Client: What surface does this nanobody cover on its target, a DRBM domain-containing protein from Methylobacterium?

The target sequence is: MIESEILAITDEVLTQYLAASGYEQAELRAGYNHADEPSLFVTAHFKPGSGVTGGAESNAAHAALRMALLAKGEERFPYLEFRYPGDEPLGNDDEDEWDEEENA

The starting binder is: EVQLVESGGGVVQPGGSLRLSCVASRIIFSVINMAWYRQTPGNQRDWLATIFTSGSIYYADSVKGRFTVSRDNAKNTVYLQMNSLRPEDTALYYCRDRRNGYWGQGTLVTVSS

Structure prediction before any mutation:
Amino acid sequence: MIESEILAITDEVLTQYLAASGYEQAELRAGYNHADEPSLFVTAHFKPGSGVTGGAESNAAHAALRMALLAKGEERFPYLEFRYPGDEPLGNDDEDEWDEEENA
Amino acid sequence: EVQLVESGGGVVQPGGSLRLSCVASRIIFSVINMAWYRQTPGNQRDWLATIFTSGSIYYADSVKGRFTVSRDNAKNTVYLQMNSLRPEDTALYYCRDRRNGYWGQGTLVTVSS
Repeated sequence: MIESEILAITDEVLTQYLAASGYEQAELRAGYNHADEPSLFVTAHFKPGSGVTGGAESNAAHAALRMALLAKGEERFPYLEFRYPGDEPLGNDDEDEWDEEENA
Repeated sequence: EVQLVESGGGVVQPGGSLRLSCVASRIIFSVINMAWYRQTPGNQRDWLATIFTSGSIYYADSVKGRFTVSRDNAKNTVYLQMNSLRPEDTALYYCRDRRNGYWGQGTLVTVSS
């Protein structure tokens, strides 16, 4: 499938499953996983003040996305990542690996 | 580059209706999900509704039942029909291209007695 079609389907599935949790927008990148298999990399962006999405809701959204893409003949596996505002890692701060204090 | 132009805003009394339009250019509109947002002064933009390429539509609870979204792919246009307007619907209304993230300039709706 072409990228724009994949993104439109992805946006609909993620809206259906995650809008109540604050899902706002998706980004899509084609690439390869660590086993060199063609893959899709999906980033789901959440609006400010959203709570963390529960594991069950995440799994349901992911399964629905996989099924929706397969139904259209898209066999690449969609890896799904959630991005929250301020999730640029809370200022790029794995606090224990931390640039402010560790500067390593 | 995509351009989005909203229109149809104006002043209306409570209980009134308005129809907003958003015309998109330079895109294949039929493969793009489109959304409506609004913003009041001092606040973030609020999502109102998304219309998908499938024809499915999702509404925020605050407008469900009062607002209706439609699209005309031949005219590269998405519409927002607003009924039973209330003073709290006073805002700048924006459309958005959900693929590329572009925003229109907004059209002002004022609901005032």

Consultant: One face of an acidic helix, a neighbouring strand and nearby loops. Structures and binding effects here are all computed, not measured. Numbering runs sequentially along each chain, not by an antibody scheme.

Client: Take the starting binder as the template. Its CDR3 Arg96 hydrogen-bonds to target Gln25. Does mutating arginine 96 to tyrosine strengthen binding?

Consultant: No, predicted binding weakens. No reliable arrangement emerges, perhaps because a rigid ring cannot reproduce arginine's hydrogen bond.

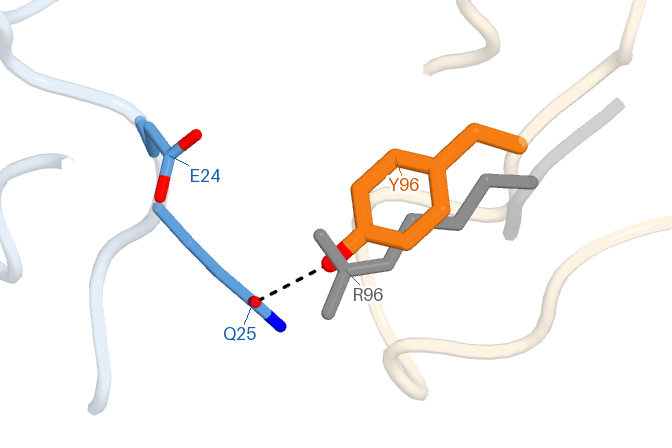
Arginine 96 (old, gray) to tyrosine (new, orange), beside target Glu24 and Gln25 (blue). Throughout, dashed lines are the polar contacts of just the one model drawn; the discussion ignores those that don't recur across predictions.

Client: In CDR2, Tyr58 rests on target Thr15 and Gln16. What would you expect from tyrosine 58 to aspartate?

Consultant: Probably weaker binding. The binder's placement becomes uncertain; aspartate likely sacrifices packing while bringing negative charge to an acidic helix.

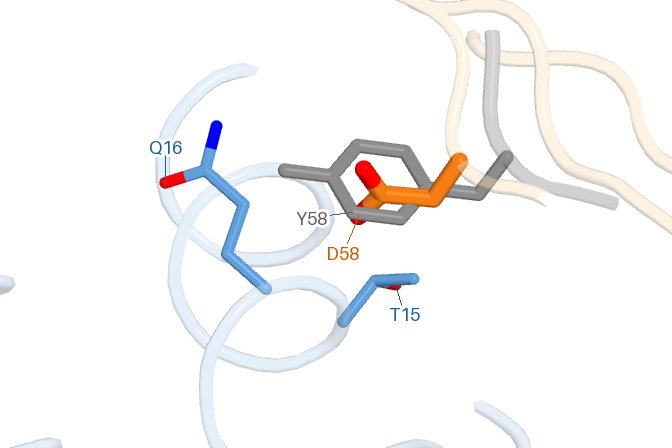
Tyrosine 58 to aspartate, near target Thr15 and Gln16.

Client: Suppose I introduce serine 54 to glutamate and arginine 96 to aspartate. The originals hydrogen-bond to target Glu12 and Gln25, respectively. What happens?

Consultant: Predicted binding decreases, with no dependable complex. Either new carboxylate might repel the target's glutamates.

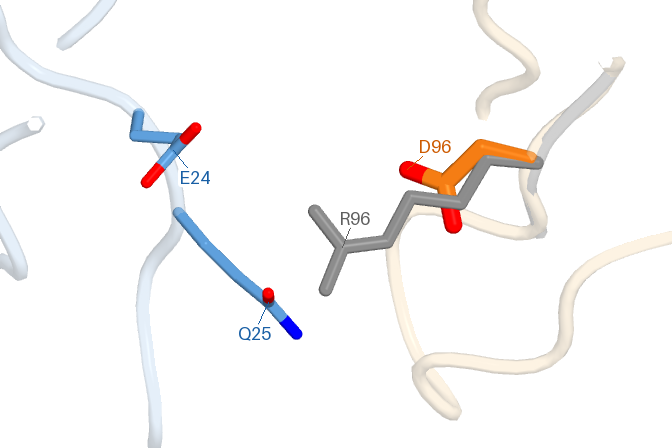
Arginine 96 to aspartate, overlaid on the template's pose near target Glu24 and Gln25.

Client: How do isoleucine 28 to aspartate and valine 31 to histidine, in CDR1, alter recognition? Ile28 makes no lasting contact; Val31 grazes target Ser4 and Ala8.

Consultant: Modelled recognition improves, and this becomes the template. Asp28 stays free and His31 only brushes Ala8. Binder Tyr58 gains target Ala19, while binder Phe52 loses target Asp11. These contacts don't clearly explain the gain.

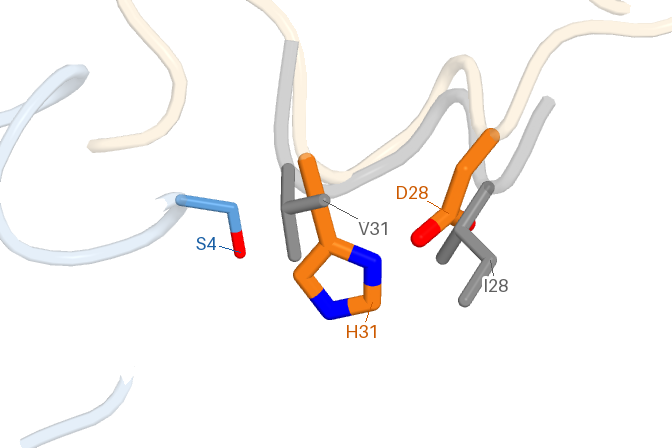
Valine 31 to histidine and isoleucine 28 to aspartate, with target Ser4.

Client: CDR3's Arg99 lies against target Ser4 and Leu7. Does arginine 99 to histidine bring stronger binding?

Consultant: Yes, stronger binding is predicted, and the mutation is kept. His99 sits on target Leu7 and Ala8, where a compact ring may fit better. Binder Arg98 gains a hydrogen bond to target Thr15, and both it and Phe52 gain packing against target Asp11.

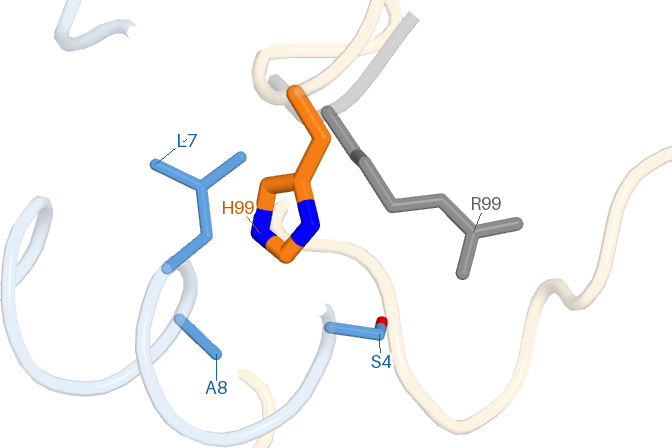
Arginine 99 to histidine, beside target Ser4, Leu7 and Ala8.

Client: CDR2's Ser56 hydrogen-bonds to target Glu12. What should serine 56 to arginine do?

Consultant: Probably weaken binding greatly. Despite the complementary charge, no trustworthy placement emerges. The site seems to need a short hydrogen-bond donor.

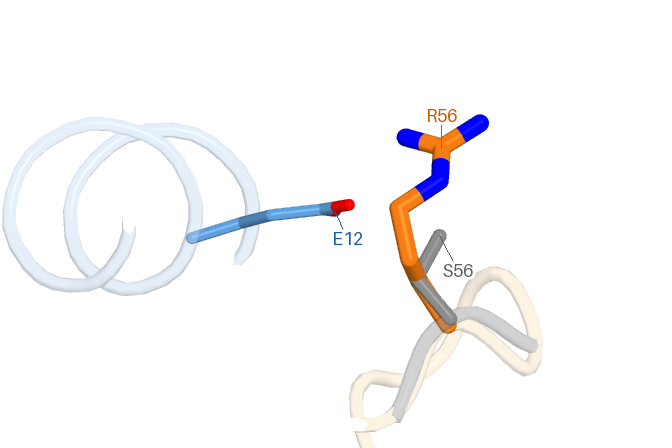
Serine 56 to arginine, overlaid on the template's pose near target Glu12.

Client: What happens with threonine 53 to valine plus tyrosine 58 to leucine? Thr53 skims target Ala8; Tyr58 covers target Thr15 and Gln16.

Consultant: Computed binding increases, so both join the template. Val53 settles against Ala8 and Leu58 keeps both partners, though binder Phe52 loses target Asp11. Modest hydrophobic side chains may suit this helix face, but neither mutation can be credited alone.

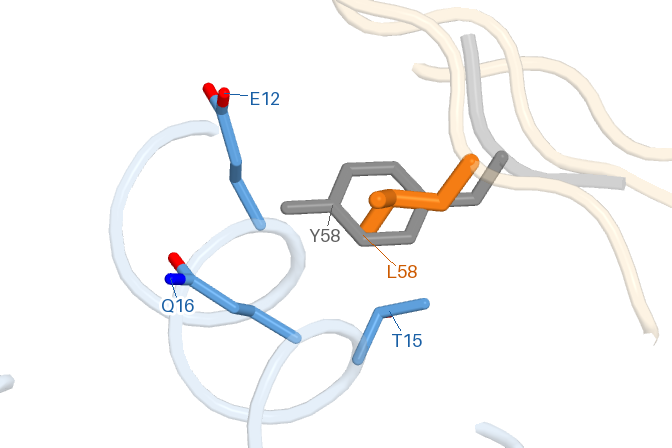
Tyrosine 58 to leucine, beside target Glu12, Thr15 and Gln16.

Client: How do asparagine 100 to tyrosine and glycine 101 to histidine alter recognition? Both original CDR3 residues lightly touch target Gln25.

Consultant: Predicted recognition worsens. His101 packs and hydrogen-bonds with Gln25, but Tyr100 finds no stable partner, and binder Trp47 and Arg98 lose target Thr15. Those losses may outweigh the new bond.

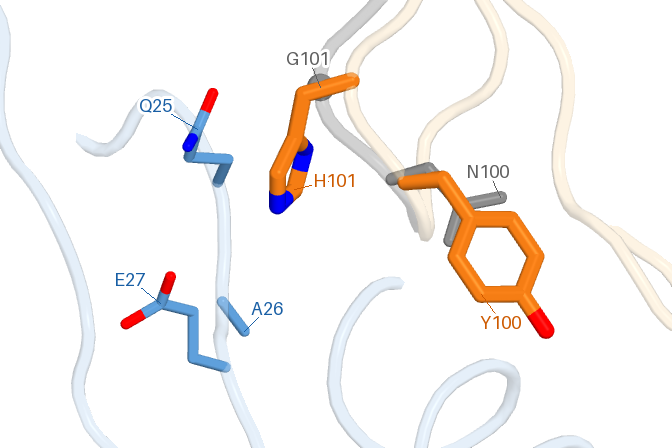
Glycine 101 to histidine and asparagine 100 to tyrosine, near target Gln25, Ala26 and Glu27.

Client: CDR2's Phe52 presses against target Glu12 and Thr15. Does phenylalanine 52 to leucine strengthen binding?

Consultant: No, predicted binding weakens sharply, leaving the complex poorly defined. Leucine probably cannot replace the ring's broad, flat surface.

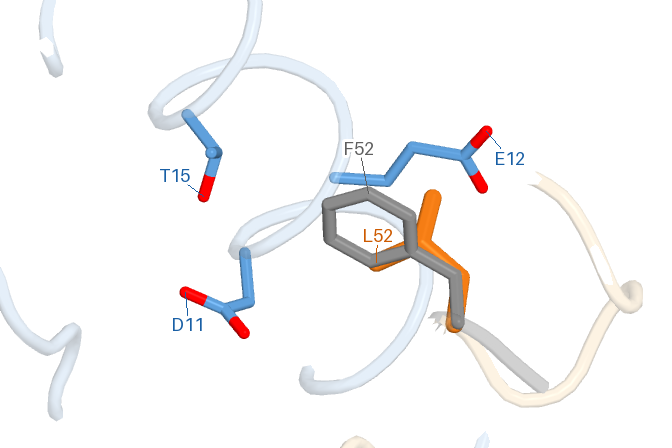
Phenylalanine 52 to leucine, overlaid on the template's pose near target Asp11, Glu12 and Thr15.

Client: Binder Val53 rests on target Ala8. What would you expect from valine 53 to methionine?

Consultant: Probably no real change, so valine stays. Methionine also reaches target Glu5 and Ile9, and CDR1 gains contacts nearby, but binder Leu58 loses target Thr15 and Gln16, and Trp47 loses Thr15. Gains at one end of the helix may cancel losses at the other.

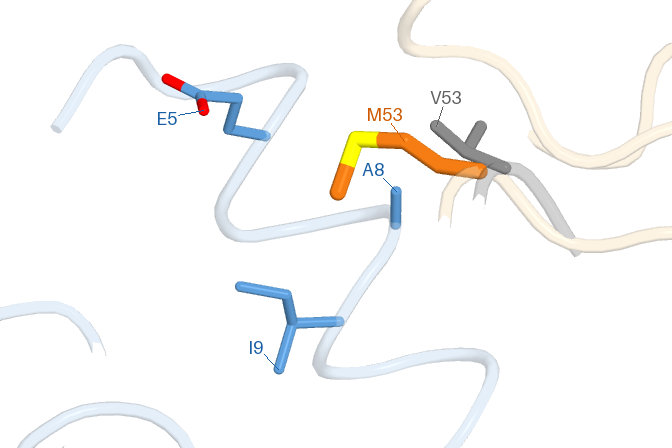
Valine 53 to methionine, beside target Glu5, Ala8 and Ile9.

Client: CDR1's Asn33 touches target Ala8, hydrogen-bonding to its backbone and to target Asp11. If I introduce asparagine 33 to glutamine, what happens?

Consultant: Modelled binding decreases steeply, with no convincing placement. The amide remains, but an extra methylene probably pushes it out of register with its partners.

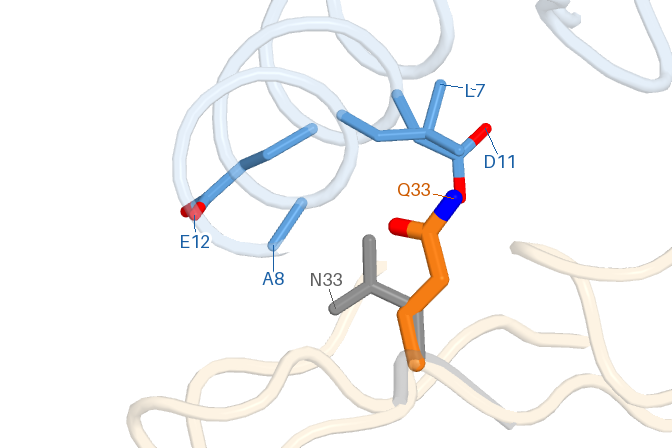
Asparagine 33 to glutamine, overlaid on the template's pose near target Ala8 and Asp11.

Client: How do serine 54 to leucine and glycine 101 to glutamate affect recognition? Ser54 hydrogen-bonds to target Glu12; Gly101 grazes target Gln25.

Consultant: Predicted recognition worsens greatly. The binder shifts: Leu54 meets target Ile9 and Glu12, bonding to the latter through its backbone. Glu101 has no steady partner, and binder Arg96 loses its bond to Gln25. Leucine's bulk may force the shift, though glutamate could contribute.

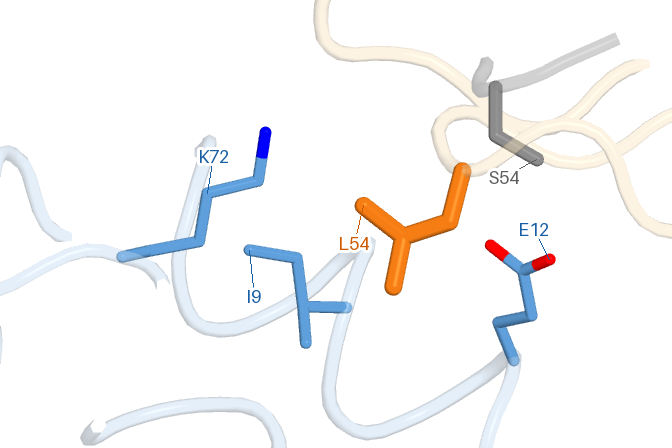
Serine 54 to leucine, near target Ile9, Glu12 and Lys72.

Client: Do serine 56 to phenylalanine and leucine 58 to arginine give stronger binding? Ser56 bonds to target Glu12; Leu58 contacts target Thr15 and Gln16.

Consultant: No, computed binding weakens. Phe56 lies against Glu12 without a hydrogen bond, and Arg58 keeps only Thr15. Either loss could matter.

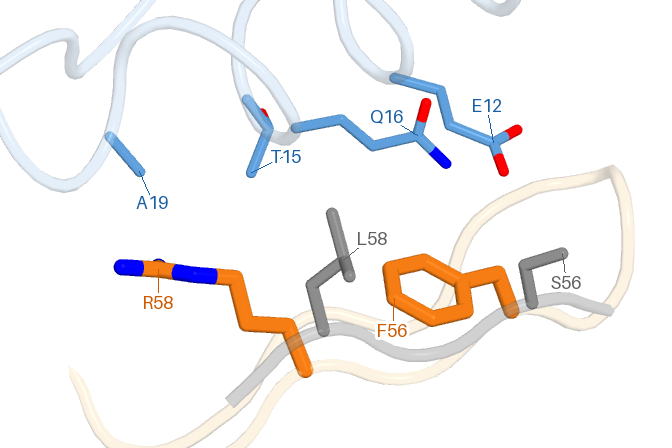
Serine 56 to phenylalanine and leucine 58 to arginine, near target Glu12, Thr15 and Gln16.

Client: What should serine 54 to isoleucine with arginine 96 to histidine do? The originals bond to target Glu12 and Gln25, respectively.

Consultant: Probably weaken binding severely. Ile54 merely touches Glu12, His96 makes no lasting contact, and binder Leu58 loses its packing. The missing hydrogen bonds are a plausible cause.

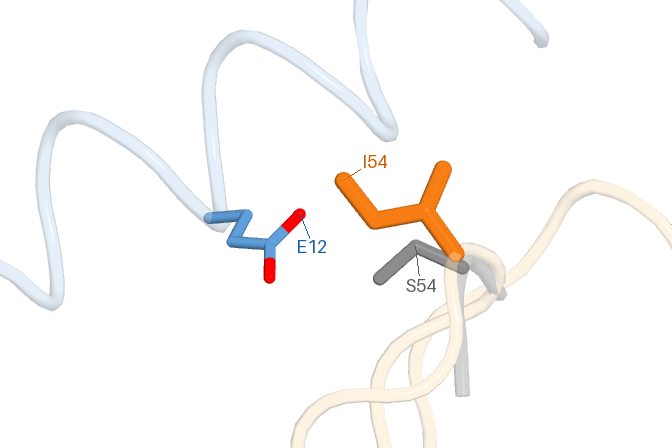
Serine 54 to isoleucine, beside target Glu12.

Client: Binder His99 sits on target Leu7 and Ala8. What happens with histidine 99 to tyrosine?

Consultant: Predicted binding decreases. Like the original arginine, tyrosine contacts target Ser4 and Leu7 but misses Ala8, suggesting that longer side chains overshoot this spot.

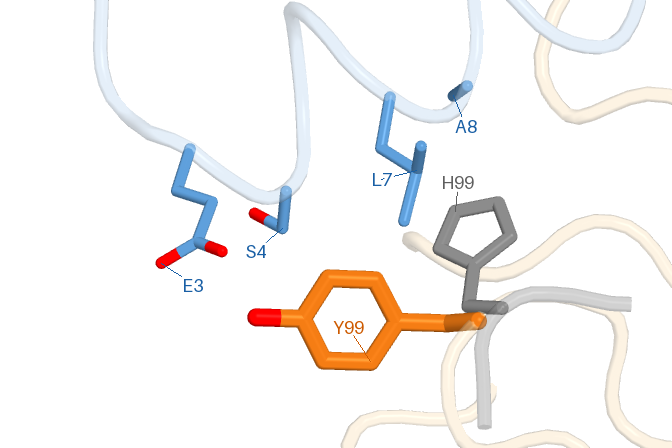
Histidine 99 to tyrosine, beside target Ser4, Leu7 and Ala8.

Client: How do asparagine 33 to aspartate and valine 53 to leucine alter recognition? Both originals contact target Ala8, and Asn33 also bonds to target Asp11.

Consultant: Modelled recognition worsens drastically, and no reliable complex forms. Aspartate lacks asparagine's hydrogen-bond donor and may repel Asp11, though leucine's share is unknown.

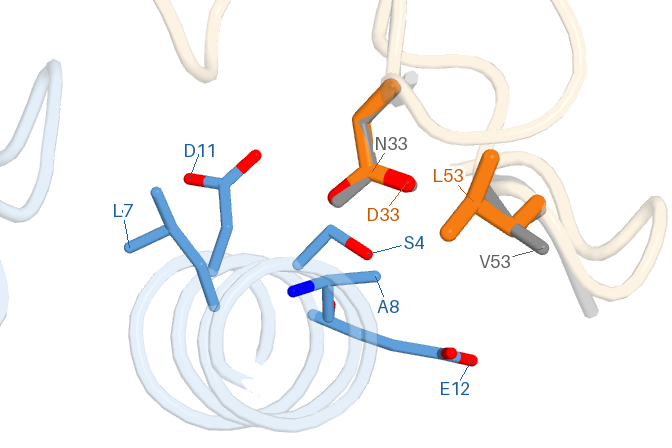
Asparagine 33 to aspartate and valine 53 to leucine, overlaid on the template's pose near target Ala8 and Asp11.

Client: Which design comes out best?

Consultant: The template carrying Asp28, His31, Val53, Leu58 and His99, with a confidently modelled interface and far better predicted binding than the start. Its sequence is: EVQLVESGGGVVQPGGSLRLSCVASRIDFSHINMAWYRQTPGNQRDWLATIFVSGSILYADSVKGRFTVSRDNAKNTVYLQMNSLRPEDTALYYCRDRHNGYWGQGTLVTVSS

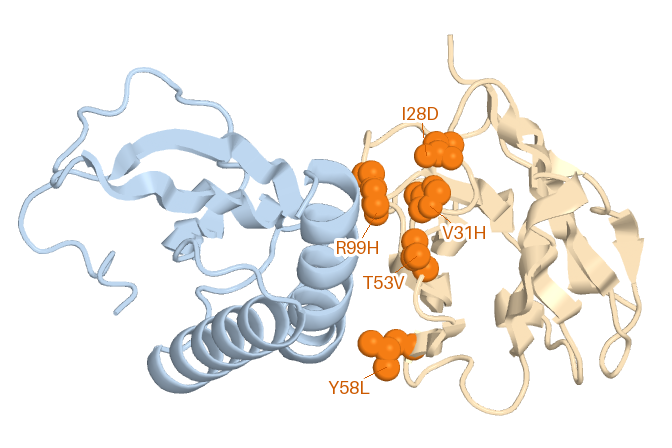
The final complex, with the target pale blue, the binder pale orange and mutated side chains as orange spheres.

Client: So what does this target want from a binder?

Consultant: The predictions favor precisely sized hydrogen-bond donors: binder Asn33 for target Ala8 and Asp11, and Ser54 and Ser56 for target Glu12. Binder Arg98 supplies a salt bridge to Asp11, while Arg96 reaches target Gln25 on the strand.

For packing along the helix, they favor an aromatic ring at binder position 52, compact histidine at 99 and modest hydrophobic residues at 53 and 58, supported by framework Trp47. Avoid acidic replacements at the main contacts, bulk in place of the serines, a longer amide at 33, and new contacts that cost existing ones.